# Side-chain swaps in an antibody against a Marinomonas phage tail protein

A lysine on a loop of the target, a phage tail protein from Marinomonas, meets aspartates and a tyrosine from the starting antibody Fv. All structures and outcomes here come from a computational model: they are plausible, but none has been measured.

Target: MRLTGKDFTLMIGDYQVRVESMNASITDNRKVVKENGIPVDYTNGDVECSGEIELNIKNFKLISAAAKSAGSWRELKPFDIGINGKVSGEEQSIELDKCLLRISDLINIDPNSNDQMKVKLPFDVTGPDFVTIDGTTYLSAHDIRDL

Starting antibody: VH: EVQLQQSGAELVKPGASVKLSCTASGFTRREPVIHWVKQRPEQGLEWIGRIDRYDGDIKYDPKFQGKATITADTSSNTAYLQLSSLTSEDTAVYYCARGKKMEYWGQGTTLTVSS VL: DIVLTQSQKFMSTSVGDRVSVTCKASQNLQSNVAWYQQKPGQSPKALIYSAKFRYSGVPDRFTGSGSGTDFTLTISNVQSEDLAEYFCQQDFIYPLTFGGGTKLEIK

Modelled complex:
Amino acid sequence: MRLTGKDFTLMIGDYQVRVESMNASITDNRKVVKENGIPVDYTNGDVECSGEIELNIKNFKLISAAAKSAGSWRELKPFDIGINGKVSGEEQSIELDKCLLRISDLINIDPNSNDQMKVKLPFDVTGPDFVTIDGTTYLSAHDIRDL
Amino acid sequence: EVQLQQSGAELVKPGASVKLSCTASGFTRREPVIHWVKQRPEQGLEWIGRIDRYDGDIKYDPKFQGKATITADTSSNTAYLQLSSLTSEDTAVYYCARGKKMEYWGQGTTLTVSS
Amino acid sequence: DIVLTQSQKFMSTSVGDRVSVTCKASQNLQSNVAWYQQKPGQSPKALIYSAKFRYSGVPDRFTGSGSGTDFTLTISNVQSEDLAEYFCQQDFIYPLTFGGGTKLEIK
Repeated sequence: MRLTGKDFTLMIGDYQVRVESMNASITDNRKVVKENGIPVDYTNGDVECSGEIELNIKNFKLISAAAKSAGSWRELKPFDIGINGKVSGEEQSIELDKCLLRISDLINIDPNSNDQMKVKLPFDVTGPDFVTIDGTTYLSAHDIRDL
Repeated sequence: EVQLQQSGAELVKPGASVKLSCTASGFTRREPVIHWVKQRPEQGLEWIGRIDRYDGDIKYDPKFQGKATITADTSSNTAYLQLSSLTSEDTAVYYCARGKKMEYWGQGTTLTVSS
Repeated sequence: DIVLTQSQKFMSTSVGDRVSVTCKASQNLQSNVAWYQQKPGQSPKALIYSAKFRYSGVPDRFTGSGSGTDFTLTISNVQSEDLAEYFCQQDFIYPLTFGGGTKLEIK
């Protein structure tokens, strides 16, 4: 899922960080089990959720300040992302539990562009609540019974 | 049935300490966050702090730093609130609430601090 | 700390009416507001999360709205069992804070 066109603010450490756009996608590795070419069941498989936030350099410096306060970039604690909005007139709520930022592209400058330089930071969802869509968890009680 | 069962009412003297408990049962989701909230008679709700039982992270309202200590025992699905150096200002009902967004609330524990 | 102001401490209404409880924040919360109902002698009950989303089991007559600094809980077709105190709460910035409450009296 990708959200663009509206700014929103995340709390990262003690800093309010304005994000210009983001996306998030679930990868569900459950596989269909077939007998004689006919679906009969499915396997368990890993589930993952990852995405990317896009922000300007001013707001990247706020994340840098949060990392400094944490003592290093690797000590920056995961943060929650909660968003809501309308799609075709329907309200939708998405909650991402404990998103861990990664610093992957250190320099991405286009000297021929009139646009402000933007920073894209990937993230992974690492929290035990994983993803919640419209108040319903993606993971079932069965998925987490023994954890 | 989903329940947060809190320990019973307490009557204690000023200067003492007390430890309140909150035990979860019937939950099918992990929801590792437990909050503690104070309510005095005819007053609003005050957030004390919360513990995230998944990574052990604890946050307090600065007003309760040094007064309150939040702990948890994951083996018994129980969270605790310890209040120290009790005064009459600590007389209140104390609630636990479960979930990042405080979806589920316990029945409350009445604490009375009286000399 | 973020201050949430519920300017009306007390409201009176009748069964069947429509009433709105307001909550004003000291800074932009986006949609990070929840609403709670506390009936006399009971613990709070969660009604609304993220400004406008009802929890399961909450009647459709409870509607949340607003974003930024101004938030509203609207109760349409008020019922006698809606006699309660209503609190807004922000979950954006620690420490988490509650509004002062609005007591709704029926009749």

H: and L: mark the antibody's heavy and light chains, each numbered sequentially; unprefixed residues belong to the target. Each variant is built on and compared with the incumbent, the best design so far.

## Variant 1

H:Arg30, in CDR-H1, lies against Pro128, Ile144 and Leu147. What does H:Arg30Ser do?

Prediction: The modelled interface holds steady, and the incumbent stays. Serine only grazes Pro128, Asp129 and Ile144, while H:Asp57 gains a salt bridge to Lys77. The arginine's packing appears dispensable.

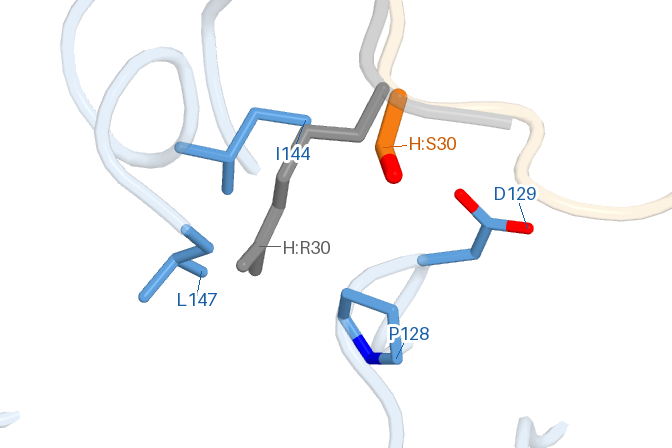
H:Arg30Ser near Pro128, Asp129, Ile144 and Leu147, with the old side chain gray, the new one orange and target residues blue. In every panel, a dashed line is a polar contact in that particular model; the discussion ignores those that don't recur across predictions.

## Variant 2

The backbone of H:Glu31 hydrogen-bonds to Asp129, while L:Gln30, in CDR-L1, rests on Thr9 and hydrogen-bonds to its backbone. How does H:Glu31Ser/L:Gln30Glu fare?

Prediction: Predicted affinity rises, making this the incumbent. L:Glu30 keeps the glutamine's contacts and adds packing on Phe8, a hydrogen bond to Thr9's side chain and a salt bridge to Arg18. H:Ser31 makes no stable contact. The new charge pair is a plausible cause, though neither swap is tested alone.

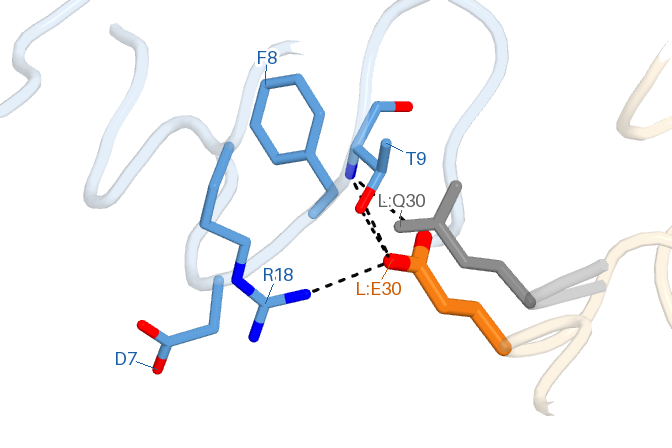
L:Gln30Glu with Asp7, Phe8, Thr9 and Arg18.

## Variant 3

L:Ser50, in CDR-L2, hydrogen-bonds through its backbone to Asn84. What follows from L:Ser50Arg?

Prediction: The modelled interface improves, and the swap is kept. Arginine lies along Gly82, Ile83 and Asn84, hydrogen-bonding to the backbone of the first two and gaining another bond to Asn84. Nearby, H:Lys101 forms a salt bridge with Glu95. A long hydrogen-bond donor probably reaches parts of this strand that serine cannot.

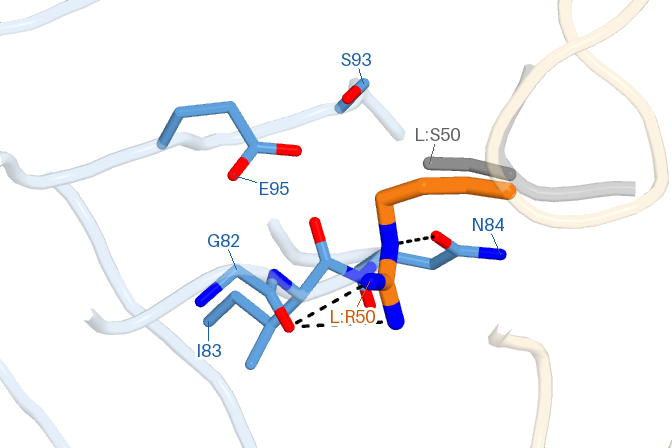
L:Ser50Arg with Gly82, Ile83, Asn84, Ser93 and Glu95.

## Variant 4

L:Arg50 contacts that strand, and L:Phe92, in CDR-L3, sits against Thr9. What is the effect of L:Arg50Ser/L:Phe92Tyr?

Prediction: Predicted affinity falls sharply, so the incumbent stands. Serine merely brushes Asn84, Ser93 and Glu95. Tyrosine hydrogen-bonds to Thr9, but L:Glu30 stops packing there. Losing the arginine's network likely explains much of the drop, although tyrosine may contribute.

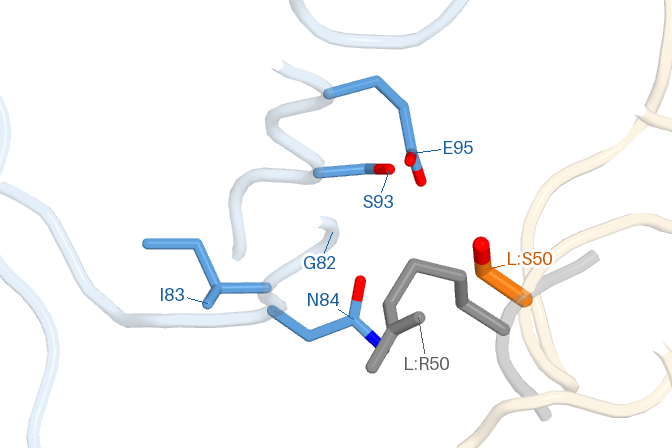
L:Arg50Ser with Gly82, Ile83, Asn84, Ser93 and Glu95.

## Variant 5

In the incumbent's model, H:Arg30 touches Thr137, Leu139 and Ile144, with hydrogen bonds to Thr137 and the backbone of Leu139 and Ser140. Does H:Arg30Lys change anything?

Prediction: Predicted affinity is about level, and arginine stays. Lysine only skims Leu147. Since the arginine's partners shift between models and serine is also tolerated, these contacts probably count for little.

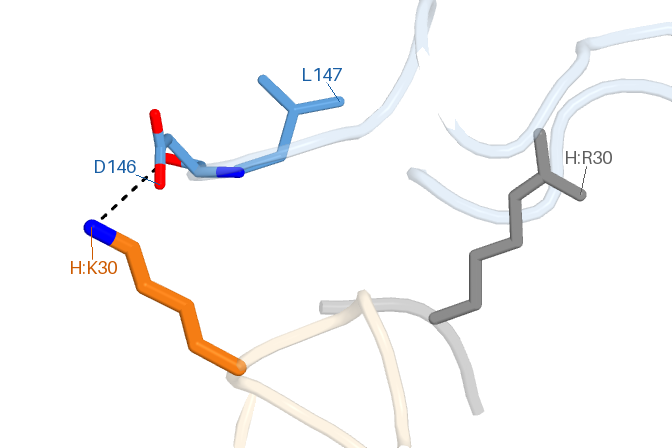
H:Arg30Lys near Asp146 and Leu147, with the old binder laid onto the new pose.

## Variant 6

The framework residue L:Tyr49 rests on Ser93 and hydrogen-bonds to the backbone of Asp134 and Gly135. How does the interface respond to L:Tyr49Leu?

Prediction: The modelled interface improves, giving a new incumbent. Leucine gives up the hydrogen bonds and nestles against Ser93 and Asp134. L:Arg50 gains packing on Ser93 and a salt bridge to Glu95, and L:Phe53 reaches Glu91. The smaller side chain may let its neighbours settle closer.

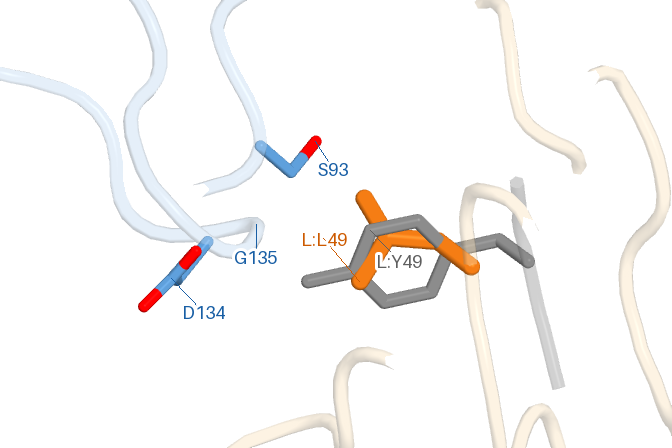
L:Tyr49Leu with Ser93, Asp134 and Gly135.

## Variant 7

L:Glu30 engages Phe8, Thr9 and Arg18, while L:Phe92 touches Thr9. What happens with L:Glu30Gln/L:Phe92Tyr?

Prediction: The modelled interface deteriorates markedly, and neither swap is kept. Glutamine retains Thr9 packing and the backbone bond but loses the rest, including the Arg18 salt bridge. Tyrosine stays against Thr9 and hydrogen-bonds to Gln16. The lost charge is a likely cause, but tyrosine also appears in variant 4, and the effects cannot be separated.

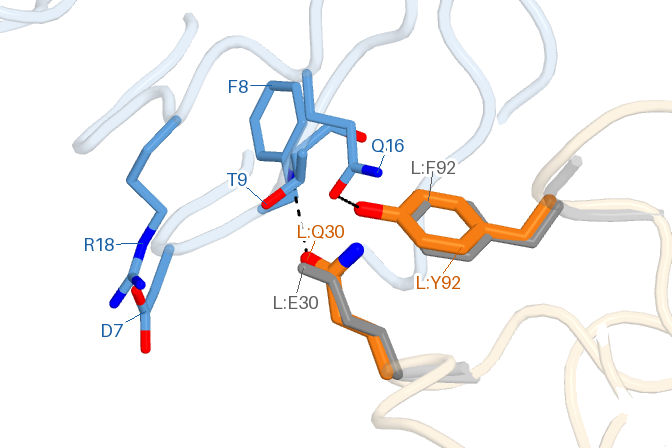
L:Glu30Gln/L:Phe92Tyr with Asp7, Phe8, Thr9, Gln16 and Arg18.

## Variant 8

H:Thr28 grazes Ala141 and Arg145; H:Arg53, in CDR-H2, has no stable partner. What comes of H:Thr28Asp/H:Arg53Met?

Prediction: Predicted affinity hardly moves, leaving the incumbent in place. Aspartate meets Ala141 and Ile144, while methionine finds no partner. Extra contact near the target's C-terminus seems to offer little.

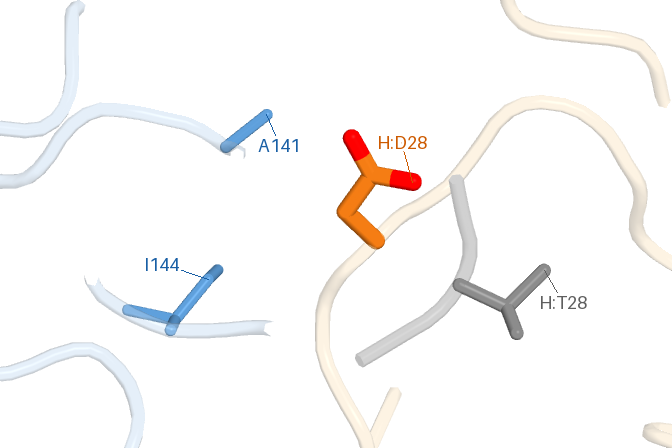
H:Thr28Asp near Ala141 and Ile144, with the old binder laid onto the new pose.

## Variant 9

L:Ser31, in CDR-L1, hydrogen-bonds to Asn84. Where does L:Ser31Gly leave the design?

Prediction: Predicted affinity falls, and serine stays. Glycine makes no lasting contact, and L:Tyr55 loses its packing on Gly135. The missing hydroxyl probably matters, and glycine may also loosen the loop.

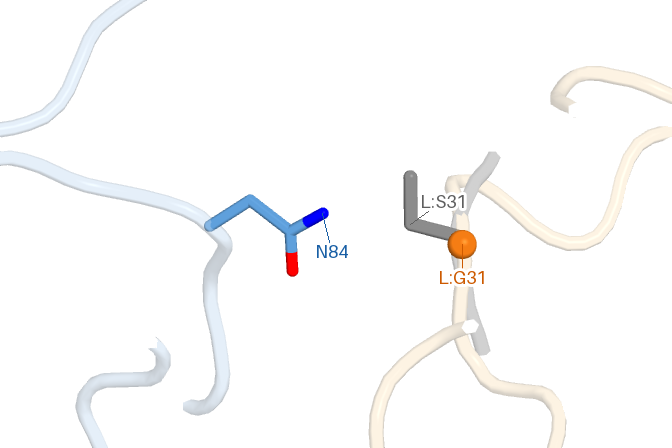
L:Ser31Gly with Asn84.

## Variant 10

Neither H:Gly26 nor H:Phe27, in CDR-H1, touches the target consistently. What does H:Gly26Arg/H:Phe27Ser bring?

Prediction: The modelled interface is essentially unchanged, as is the incumbent. The replacements also lack stable contacts, suggesting that this stretch lies outside the working interface.

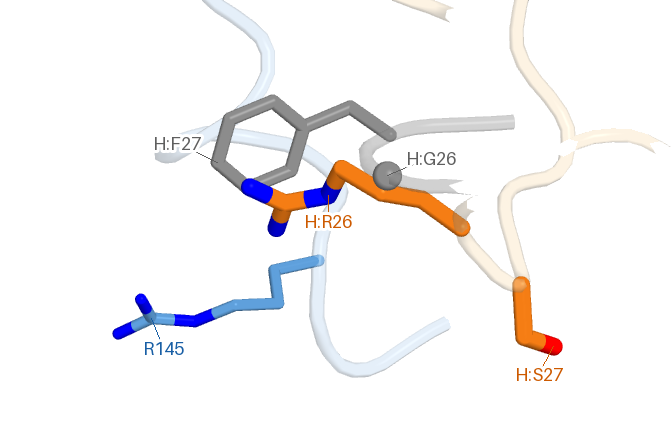
H:Gly26Arg/H:Phe27Ser with Arg145, the old binder laid onto the new pose.

## Variant 11

H:Arg53 has no regular target contact. How does H:Arg53Met fare alone?

Prediction: Predicted affinity stays about the same, and the swap is set aside. Methionine again finds no partner, so the charge here appears unimportant.

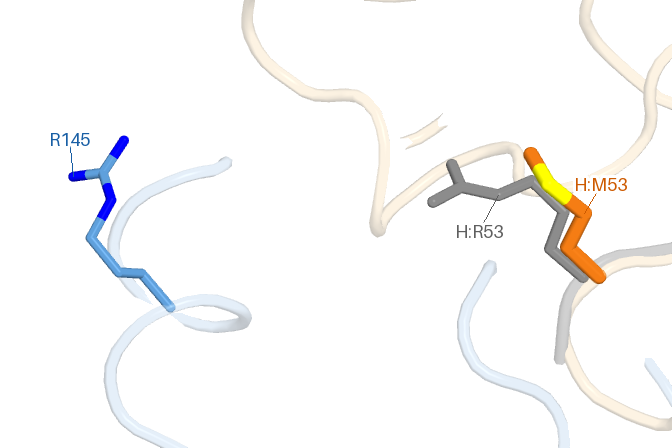
H:Arg53Met with Arg145.

## Variant 12

H:Asp52, in CDR-H2, forms a salt bridge with Lys98. What is the result of H:Asp52Thr?

Prediction: The modelled interface deteriorates severely, and the incumbent remains. The model cannot place this variant reliably, so its contacts are unknown. Neutral threonine cannot form a salt bridge, which suggests that the aspartate helps anchor the antibody.

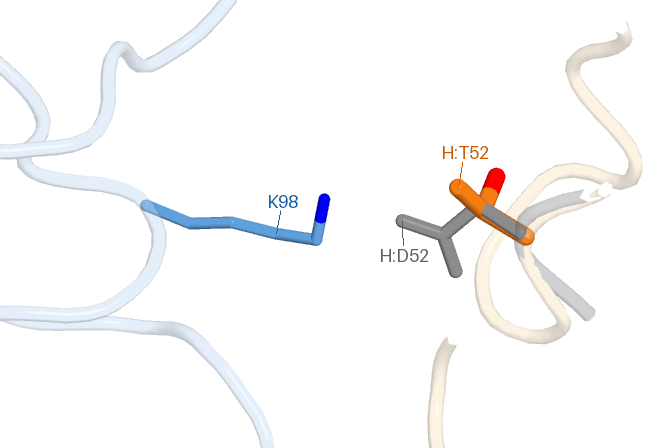
H:Asp52Thr with Lys98, the variant laid onto the earlier design's pose.

## Variant 13

H:Phe27 lacks a stable partner, while L:Tyr55, in CDR-L2, lies against Gly135. What does H:Phe27Gly/L:Tyr55Arg do?

Prediction: Predicted affinity shows no clear change, and neither swap is adopted. Neither new residue holds a target contact. Packing increases around Asn84 and Glu91 and decreases at Asp80 and Ser93, changes that may cancel out.

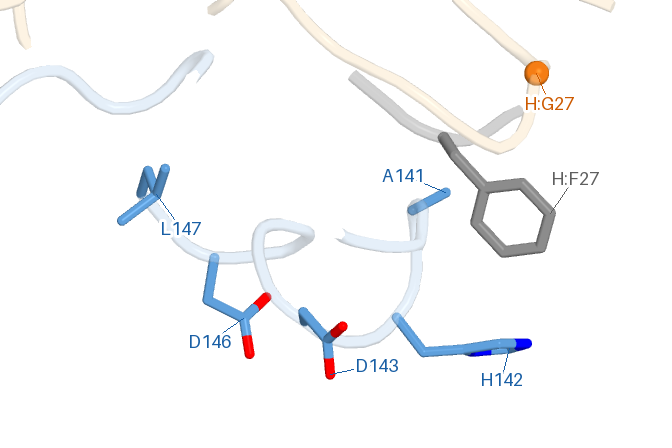
H:Phe27Gly with Ala141, His142, Asp143, Asp146 and Leu147.

## Variant 14

H:Asp55, in CDR-H2, also pairs with Lys98. What follows from H:Asp55Gly?

Prediction: The modelled interface deteriorates, so aspartate is retained. Glycine makes no stable contact, and the lost salt bridge is the likely cost. The decline is smaller than with H:Asp52Thr, though the replacements differ too.

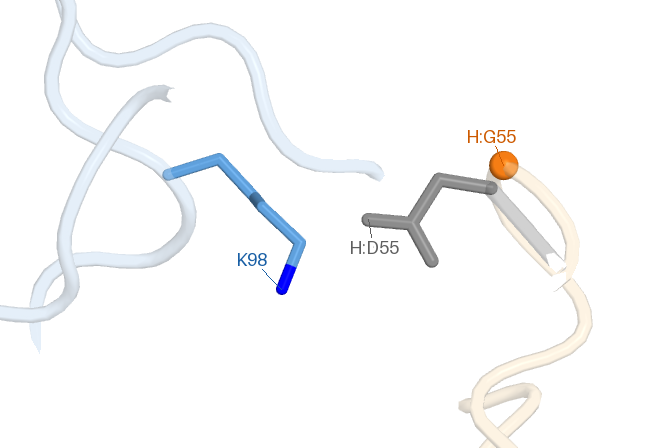
H:Asp55Gly with Lys98.

## Variant 15

H:Glu103, in CDR-H3, makes no lasting target contact. Does H:Glu103Asp make a difference?

Prediction: The modelled interface is much as before, and the incumbent stays. Aspartate just brushes Gly135; keeping the charge at a peripheral position presumably disturbs little.

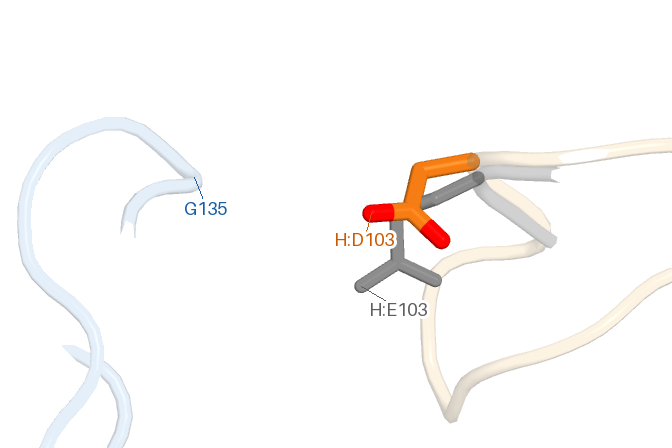
H:Glu103Asp with Gly135.

## Variant 16

L:Arg50 hydrogen-bonds along Gly82 to Asn84, touches Ser93 and pairs with Glu95. What happens with L:Arg50Glu?

Prediction: Predicted affinity falls steeply, and arginine stays. Glutamate keeps the Ser93 packing but loses the hydrogen bonds and puts negative charge near Glu95. Neighbouring L:Leu49 also loses its packing. Repulsion probably compounds the loss of the arginine's network.

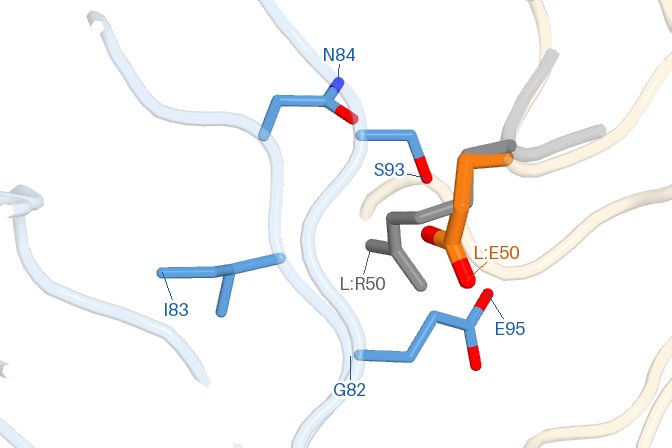
L:Arg50Glu with Gly82, Ile83, Asn84, Ser93 and Glu95.

## Variant 17

H:Tyr54, in CDR-H2, lies against Lys98 and Pro128. How does H:Tyr54Phe compare?

Prediction: Predicted affinity is effectively level, and the incumbent is kept. Phenylalanine makes the same contacts, suggesting that the ring supplies the packing and the hydroxyl is optional.

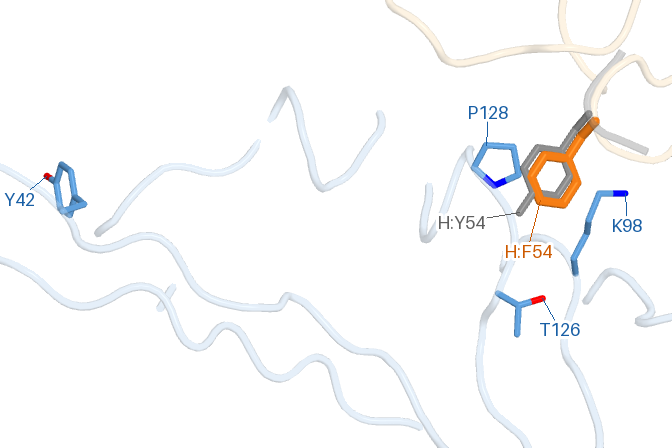
H:Tyr54Phe with Tyr42, Lys98, Thr126 and Pro128.

## The final design

The best design is variant 6, carrying H:Glu31Ser/L:Gln30Glu/L:Tyr49Leu/L:Ser50Arg. Its predicted affinity is far above that of the start, and its interface is modelled with confidence.

Final antibody: VH: EVQLQQSGAELVKPGASVKLSCTASGFTRRSPVIHWVKQRPEQGLEWIGRIDRYDGDIKYDPKFQGKATITADTSSNTAYLQLSSLTSEDTAVYYCARGKKMEYWGQGTTLTVSS VL: DIVLTQSQKFMSTSVGDRVSVTCKASQNLESNVAWYQQKPGQSPKALILRAKFRYSGVPDRFTGSGSGTDFTLTISNVQSEDLAEYFCQQDFIYPLTFGGGTKLEIK

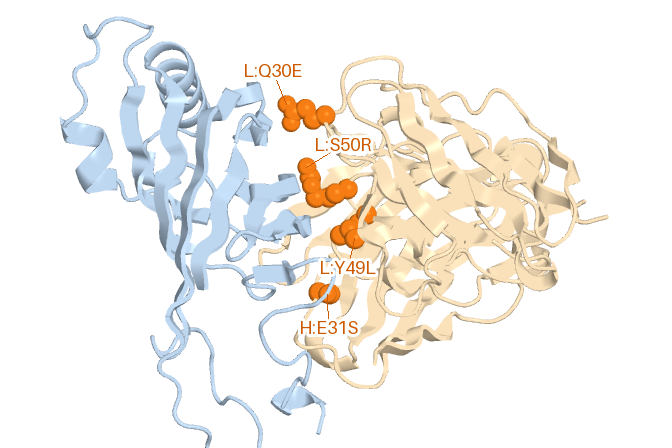
The whole final complex, with the target pale blue, the binder pale orange and side chains that differ from the start as orange spheres.

## What this target wants

The predictions favor matched charges at distinct patches. Lys98 calls for aspartates at H:52 and H:55, with an aromatic ring at H:54 against it and Pro128. The strand from Gly82 to Asn84, with nearby Glu95, favors arginine at L:50, compact leucine at L:49 and serine's hydroxyl at L:31. Thr9 and Arg18 appear to suit glutamate at L:30, though it is only tested alongside other swaps.

The final model also pairs H:Lys100 with Asp80 and Asp97, H:Lys101 with Glu95 and L:Lys52 with Glu91, while L:Phe53 covers Asn84 and Glu91 to Ser93. No variant tests these positions.

The predictions argue against removing the acids around Lys98, shortening L:50 or making it acidic, and placing glycine at L:31. Tyrosine at L:92 is suspect but never isolated. Swaps at H:26 to H:28, H:30, H:53 and H:103 offer little predicted gain.